# Recognition of a glutaredoxin family protein by a minibinder

The target, a glutaredoxin family protein from Phycisphaerae: MHRITILTKPNCPACDAACKVVDLVLSRHMIALIERIDITTDADLLAKYQNDVPVVLVDGQEKFRGTVDPEKLARCFFDEFGERLVAFN

The starting binder, 88 residues long: QSRFELVLDIVLKQLGSGNVYLLIIWLDGDNASFVFVKDGQVYKGSVNLDEDDRKVDYKKLSRRISREEAERRHRKLVEALEEYIKEQ

Here is the predicted structure of the unmutated complex.
């Protein structure tokens, strides 16, 4: 299971920082489906998360709020291959 | 059809002739970026889904990966996409 949802809003430096951490970790693992969602485009998401972004869901389950721990995120993907990913240039 | 499926279809149709393996899809509104492997060479590409021709733009990365490993990772991406579709 390797689907990442990043709930964000505009003009949010913490949201941008979370996306950079996700990008770095998942580029090393070389397998992911990622979607960044602007919660202001969806009334239900805005009502639920407006004071909580950034929020990172892994396979639909909230795993991070506010900041993303790169080692904890990597452990969600430390799966059947058990391989270290190689950094992109 | 989901936007993930659309990106997979675009990449395989424009770049694939049997040995292209898509490993990462990143959606941000109408902008999609992705990582694929062709003939062992890793590439990073992008496409804007709102454009008429949806032309893929891509460049080489300084990285190679075996066909077997690229294929294994591609299968896991397809499995993740299939599970996403079941949630619809």
């Amino acid at each position: 299971m390797h689907r990442i949802t990043i709930l964000t809003k505009p003009n949010c430096p913490a949201c941008d920082a979370a996306c950079k951490v996700v990008d770095l970790v998942l580029s090393r693992h070389m397998i992911a489906l990622i979607e960044r969602i602007d919660i202001t485009t969806d009334a239900d998401l805005l009502a639920k998360y407006q004071n909580d972004v950034p929020v990172v869901l892994v396979d639909g389950q909230e795993k991070f709020r506010g900041t993303v721990d790169p080692e904890k995120l990597a452990r969600c993907f430390f799966d059947e291959f058990g391989e270290r990913l190689v950094a992109f240039n | 059809q989901s936007r993930f499926e659309l990106v997979l279809d675009i990449v395989l149709k424009q770049l694939g002739s049997g040995n292209v393996y898509l490993l990462i899809i990143w959606l941000d509104g109408d902008n999609a970026s992705f990582v694929f492997v062709k003939d062992g060479q890793v590439y990073k590409g992008s496409v804007n889904l709102d454009e008429d021709d949806r032309k893929v733009d891509y460049k080489k990365l300084s990285r190679r990966i075996s066909r077997e490993e690229a294929e294994r990772r591609h299968r896991k991406l397809v499995e993740a996409l299939e599970e996403y579709i079941k949630e619809q």

The site centred on the target strand running from Ile31 to Arg36. The binder's second strand paired with it through backbone hydrogen bonds, placing binder Trp26 among target Ile6, Cys19, Val22, Asp23 and Ile34. The binder's second helix lay across target Ile31, Leu33 and the target's N-terminus. All structures and binding changes described here were computational predictions, not experimental observations.

Each mutant was made from the best design so far, the current lead, and compared with it. Residues belong to the binder unless marked as the target's.

## The paired strand and its flanks

When the binder took on F4I/L27A/D28E, the predicted result was a large loss of binding. Phe4 had rested against target Leu33 and Ile34, Leu27 had made backbone hydrogen bonds with target Ile34 and Arg36, and Asp28 had touched that arginine. The mutant could not be placed reliably on the target, so its contacts could not show which substitution was responsible.

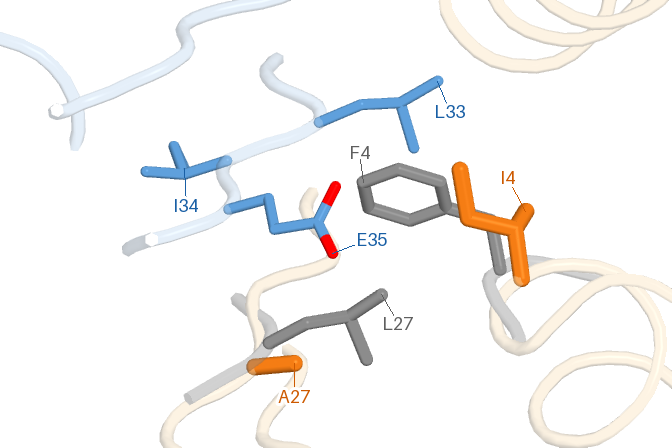
L27A and F4I are overlaid on the starting pose beside target Leu33, Ile34 and Glu35, with old side chains gray, new ones orange and target residues blue. In every panel, a dashed line is a polar contact in that particular model; only those that persist from model to model count as bonds in the text.

Following V42P/S62D/E87Y, predicted binding was reduced. Val42 had touched target Met30, Ser62 had hydrogen-bonded to target Asn89, and Glu87 had formed a salt bridge with target Arg3. None of the replacements held a lasting contact, and Leu23 lost its backbone bond to target Ala32. Proline, which lacks an amide hydrogen, may also have disturbed the fourth strand.

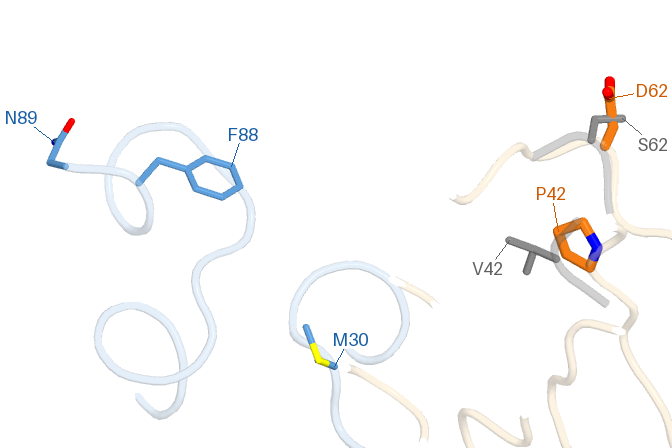
V42P and S62D are shown with target Met30, Phe88 and Asn89.

L23F was examined next, and computed binding was enhanced. This loop position, just before the paired strand, kept its backbone bond to target Ala32 but left target Met30. Arg73 and Leu77 gained contact with target Ile31 as Ile24 lost it, and Arg63 reached target His29. The ring's benefit therefore seemed indirect, perhaps a resettling of its neighbours. This mutant became the current lead.

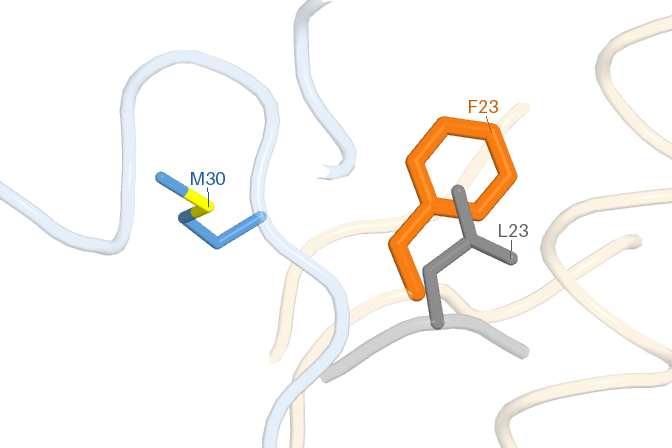
L23F is shown beside target Met30.

## The second helix and surrounding contacts

Within the binding region, I65Y/A80L favored binding in the prediction. Loop residue Ile65 had lacked a stable partner, whereas tyrosine lay against target His29. On the second helix, leucine kept alanine's contacts with target Met1 and Leu33 and extended to target His2 and Ala32. Both larger side chains plausibly covered unused surface, though their contributions could not be separated. Lys44 also gained a salt bridge to target Asp23. Both substitutions joined L23F in the current lead.

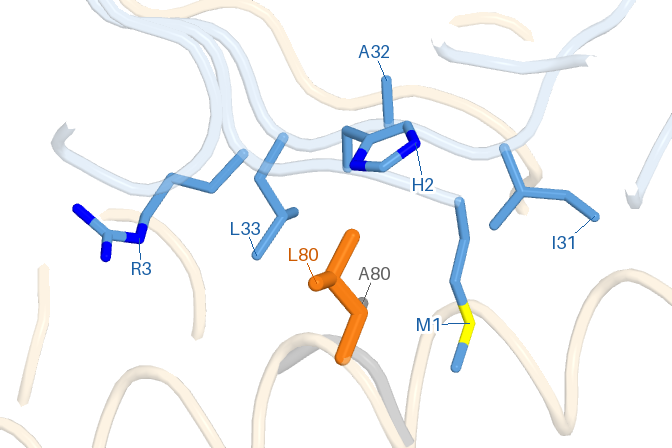
A80L is shown with target Met1 to Arg3 and Ile31 to Leu33.

Between F4L/E87H and the current lead, the predicted advantage lay heavily with the lead. On the first helix, Leu4 only grazed target Leu33, where phenylalanine had covered both it and target Ile34. His87 gave up the salt bridge to target Arg3, and the binder's own Arg3 lost its bridge to target Glu35. Poorer packing and lost charge pairing could both have contributed.

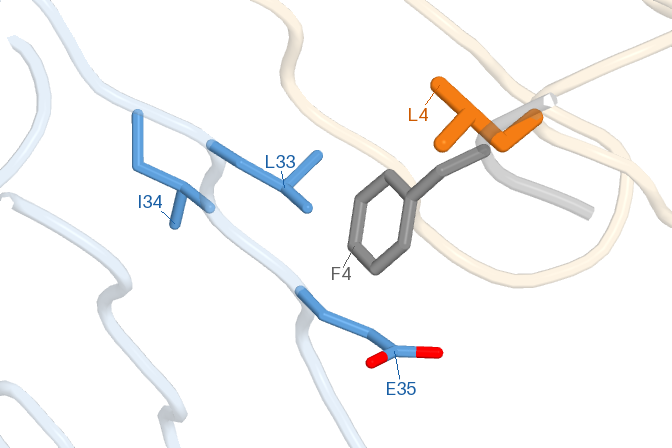
F4L is shown with target Leu33, Ile34 and Glu35.

For K76E/L80M, the computed verdict was a loss. Lys76 and Leu80, a helical turn apart, had both touched target Met1, and neither replacement did, although both contacted target Ile31. A looser hold on the target's N-terminus was one possible cause. Another was the charge reversal, since Lys76 had paired with target Glu80 in the starting design.

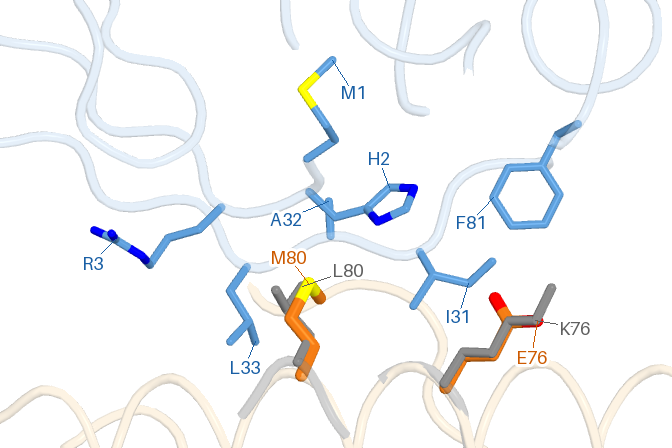
L80M and K76E are shown with target Met1 to Arg3, Ile31 to Leu33, and Phe81.

Giving the binder I24F/D28V resulted in weaker predicted binding. In the paired strand, Ile24 had lain against target Leu26 and Met30, while phenylalanine met target Ala32 and Ile34 instead. Val28 still touched target Arg36 but offered it no complementary charge. The salt bridges to target Glu35 and Asp23 also disappeared, suggesting a shift that spread beyond the substituted positions.

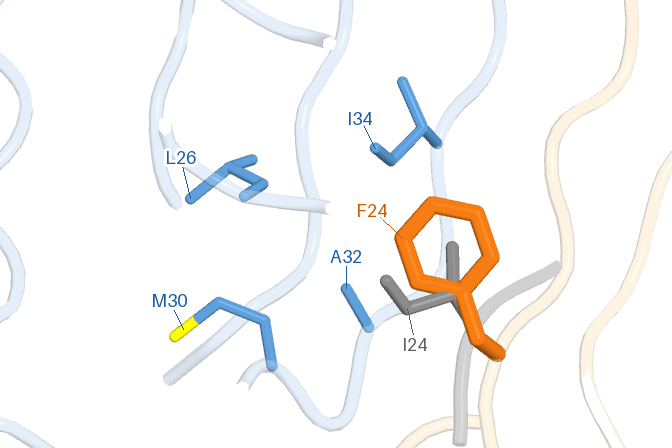
I24F is shown with target Leu26, Met30, Ala32 and Ile34.

After L80F/Y84M, modelled binding was greatly reduced. Phe80 reached target Arg3 but lost target Ala32, while Met84 kept tyrosine's contact with that arginine. Farther along the helix, Glu87 lost its salt bridge to the same residue. The rigid ring may have crowded this corner, although the change at position 84 could also have mattered.

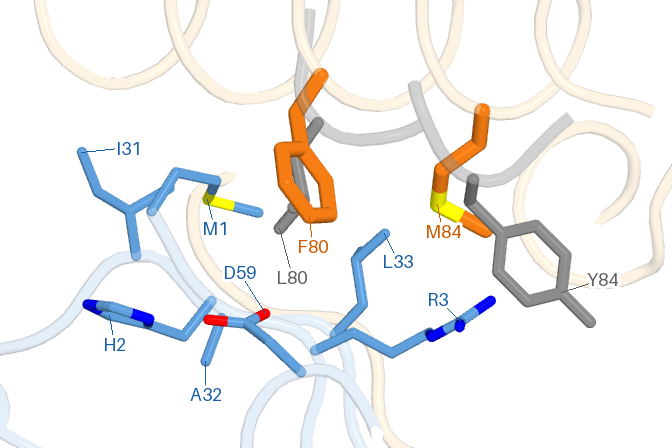
L80F and Y84M are shown with target Met1 to Arg3, Ile31 to Leu33, and Asp59.

## The ends of the paired strand and their neighbours

When F23P/K44R/R63K was examined, predicted binding was sharply diminished. Pro23 retained the backbone bond to target Ala32, and Arg44 the salt bridge to target Asp23. Lys63, however, no longer rested on target His29, and the bridge from binder Arg3 to target Glu35 was lost. Arginine's flat guanidinium group may have suited histidine better than lysine did, and proline may have strained the entry to the strand.

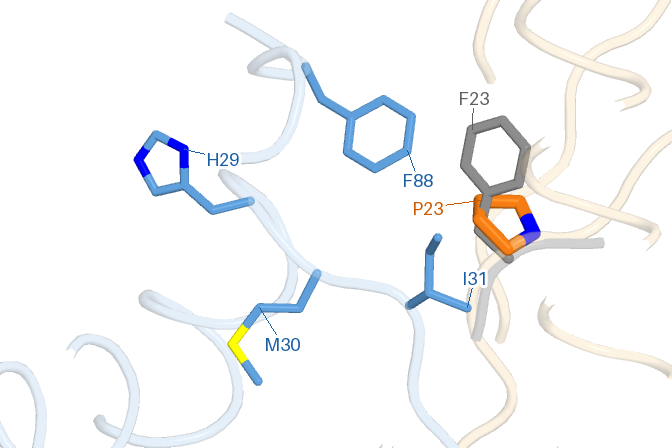
F23P is shown with target His29, Met30, Ile31 and Phe88.

At the interface, L27H/K76E strongly disfavored computed binding. His27 preserved the backbone bonds to target Ile34 and Arg36, and Glu76 still touched target Met1 and Ile31. Asp28 gained a salt bridge to target Arg36 as binder Arg3 lost its own. These contacts did not explain so large a decline, though both substitutions altered polarity or charge.

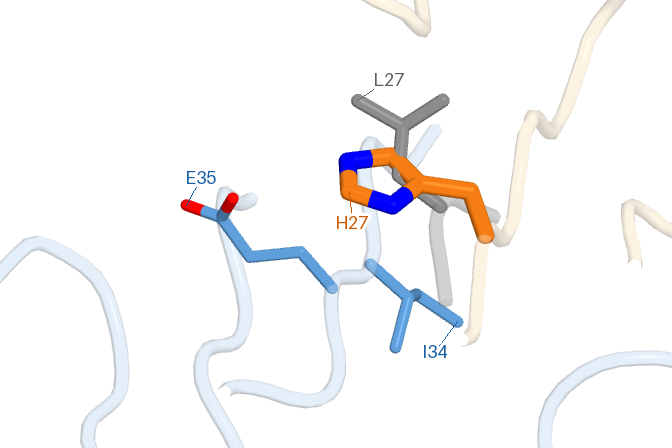
L27H is shown beside target Ile34 and Glu35.

K76L against the current lead was roughly a tie in predicted binding. Leucine touched target Met1 and Ile31 just as lysine had, and Arg63 added a hydrogen bond to target His29. Lysine had probably been contributing through its hydrocarbon stem, making its positive charge dispensable. The lead was kept unchanged.

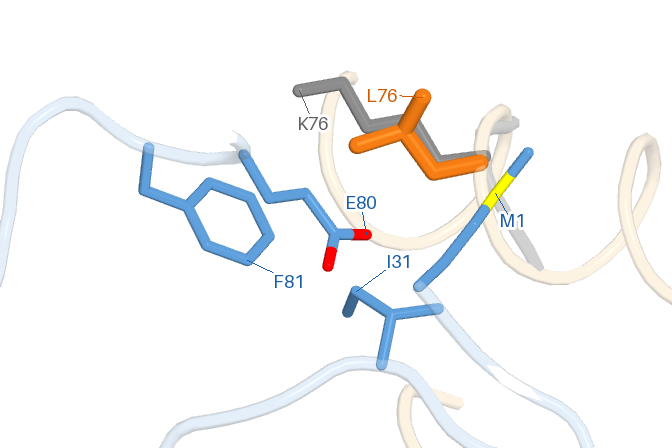
K76L is shown with target Met1, Ile31, Glu80 and Phe81.

The computed verdict on F4I/F23I was a large loss. Ile4 scarcely reached target Leu33 and no longer covered target Ile34, while Ile23 lost the backbone bond to target Ala32. Arg73 and Lys76 also withdrew from target Ile31. The shorter, β-branched side chains apparently could not fill the space of the rings, and new contacts from Tyr84 did not compensate.

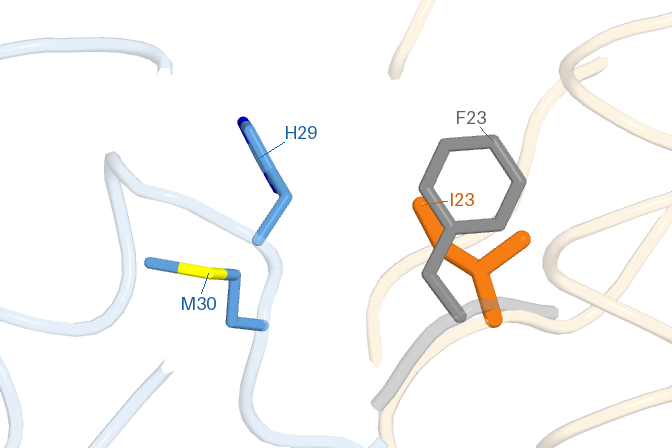
F23I is shown beside target His29 and Met30.

## The surface from target Leu26 to Leu33

With L77A/Y84H in place, the expected result was much weaker binding. Leu77 had bridged target Ile31 and Leu33, whereas alanine only brushed the former. His84 stayed against target Arg3 and added a hydrogen bond to it, while Ile24 lost target Leu26. The new polar contact was probably a poor exchange for the hydrophobic packing surrendered.

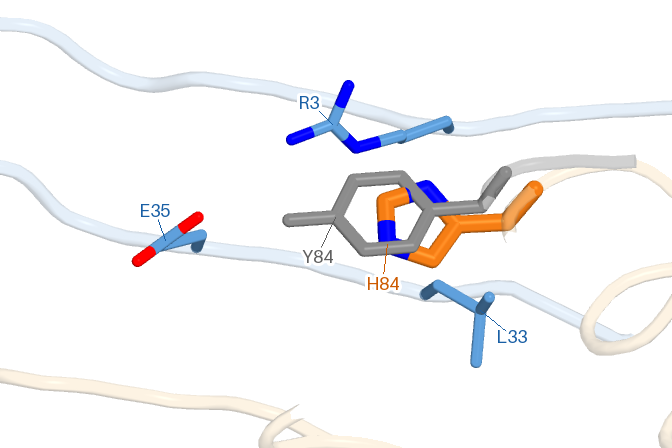
Y84H is shown with target Arg3, Leu33 and Glu35.

Following R63H/L77P, predicted binding fell steeply. Arg63 had contacted target His29, and Leu77 target Ile31 and Leu33, but no dependable arrangement emerged for the mutant complex. Proline interrupts helical hydrogen bonding, so distortion of the second helix was a reasonable, though untested, explanation.

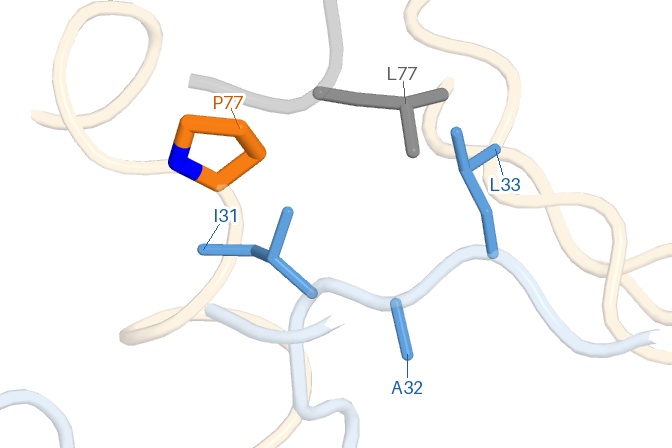
L77P is overlaid on the current lead's pose beside target Ile31, Ala32 and Leu33.

V35Q/K76L was then examined, and modelled binding was essentially unaffected. On the third strand, Val35 had only skimmed target His29, whereas glutamine lay against target Ser27 and hydrogen-bonded to its backbone. Leu76 again preserved lysine's contacts. Arg63 gained hydrogen bonds to the target backbone nearby, but Ile24 lost target Leu26 and binder Arg3 its salt bridge, perhaps cancelling the gains. The current lead stood.

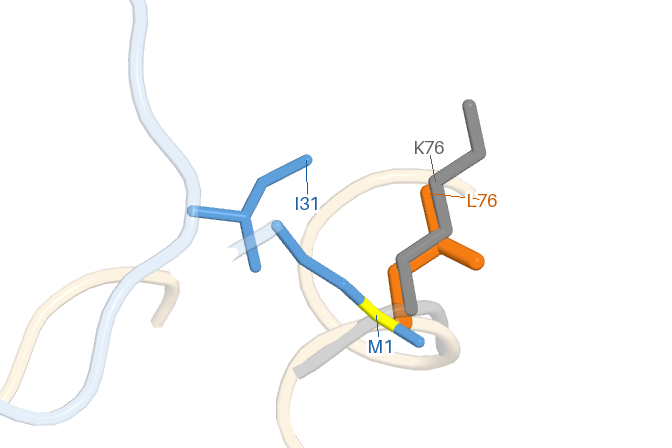
K76L is shown beside target Met1 and Ile31.

On the binding face of the second helix, L77F/E87W disfavored predicted binding. Phe77 touched target Ile31 and Leu33 as leucine had, but Ile25 and Leu81 both lost target Leu33, as though the ring had displaced them. Trp87 found no lasting partner in place of the salt bridge to target Arg3. Either change could have accounted for the decline.

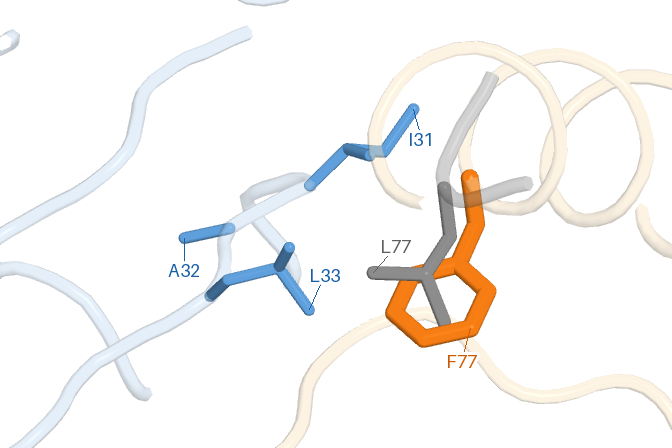
L77F is shown with target Ile31, Ala32 and Leu33.

Comparing R73S with the current lead gave the predicted advantage to the lead. From the second helix, arginine had hydrogen-bonded to the backbone of target His29 and lain against target Ile31. Serine lost the bond and most of the packing. As the only substitution, it showed that this position mattered, probably because arginine combined a long reach with a hydrogen-bonding tip.

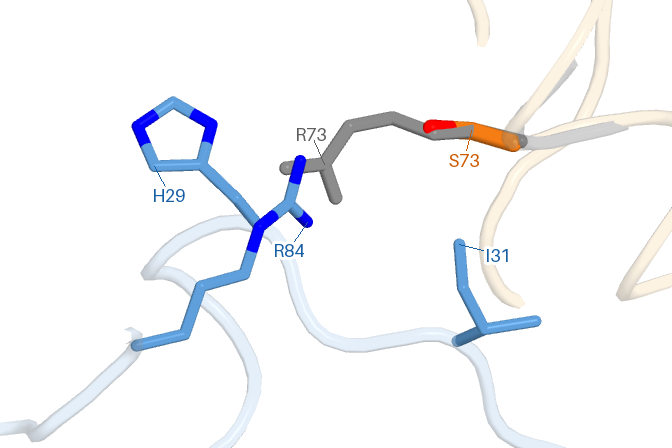
R73S is shown with target His29, Ile31 and Arg84.

For L77F/L80F/Y84F, the modelled verdict was a heavy loss. Phe77 kept leucine's partners, Phe80 exchanged target Ala32 for target Arg3, and Phe84 added target Leu33. In the paired strand, however, Ile24 lost target Leu26 and Ile25 lost target Leu33. A bulkier helix face may have held the strand's side chains away from the target.

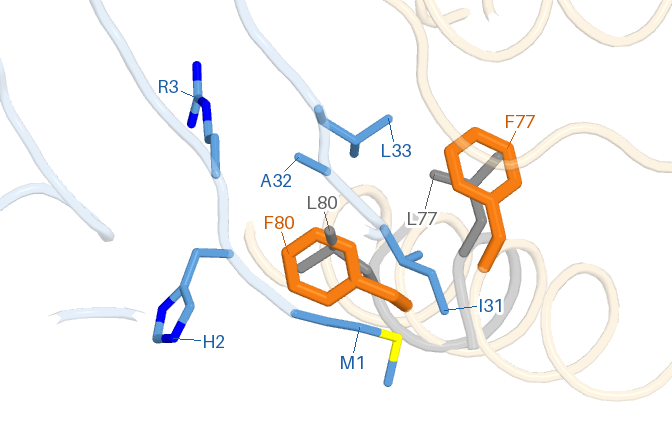
L80F and L77F are shown with target Met1 to Arg3 and Ile31 to Leu33.

When the binder took on I24N/K44R/K76L, the predicted result was improved binding. Asn24 kept isoleucine's contact with target Leu26, added target Ala32, and replaced packing against target Met30 with a hydrogen bond to its backbone. Arg44 retained the bridge to target Asp23 and also reached target Leu26, while Leu76 kept lysine's partners. Asp28 gained a salt bridge to target Arg36 and Val35 settled against target Leu26 and His29, although Phe23 lost its backbone bond. Because K76L alone had been neutral, the gain probably involved Asn24, Arg44 or the combination. All three were carried forward.

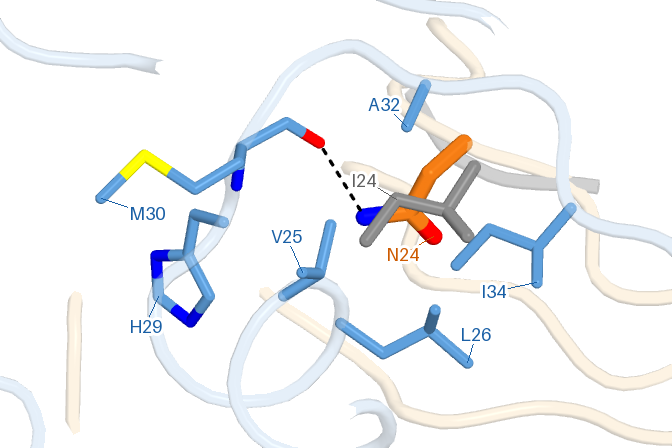
I24N is shown with target Val25, Leu26, His29, Met30, Ala32 and Ile34.

## The interface as a whole

The best design overall carried L23F/I24N/K44R/I65Y/K76L/A80L. Its interface was modelled with confidence, and its predicted binding was far better than that of the starting binder.

Its sequence was: QSRFELVLDIVLKQLGSGNVYLFNIWLDGDNASFVFVKDGQVYRGSVNLDEDDRKVDYKKLSRRYSREEAERRHRLLVELLEEYIKEQ

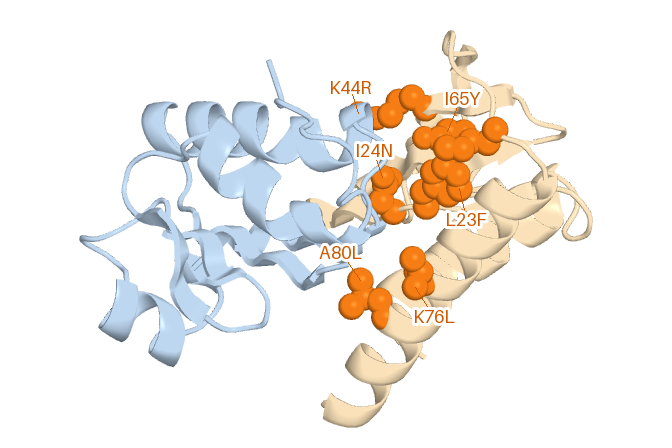
The final complex is shown with the target pale blue, the binder pale orange and the side chains that differ from the start as orange spheres.

The predictions favored a binder that paired its backbone with target Ala32, Ile34 and Arg36 through positions 25 and 27, with Trp26, which was never varied, against the neighbouring target helix. Around this strand they favored closely fitted hydrophobic side chains: phenylalanine at positions 4 and 23, and leucine at 77 and 80 over target Ile31, Leu33 and the N-terminus. Position 76 accepted either lysine or leucine.

At the rim, the preferred designs had Arg73 reaching the backbone of target His29, Tyr65 and Arg63 beside that histidine, and Asn24 bonding to the backbone of target Met30. Charges were complementary, with Asp28, Arg44 and Glu87 facing target Arg36, Asp23 and Arg3, respectively.

The predictions argued against shortening Arg73 to serine. Less certainly, because the changes came in combination, they also argued against aliphatic replacements for Phe4, alanine at 77, aromatic rings at 24, 77 or 80, glutamate at 76, loss of the acid at 87, and proline in or beside the strands and helix that met the target.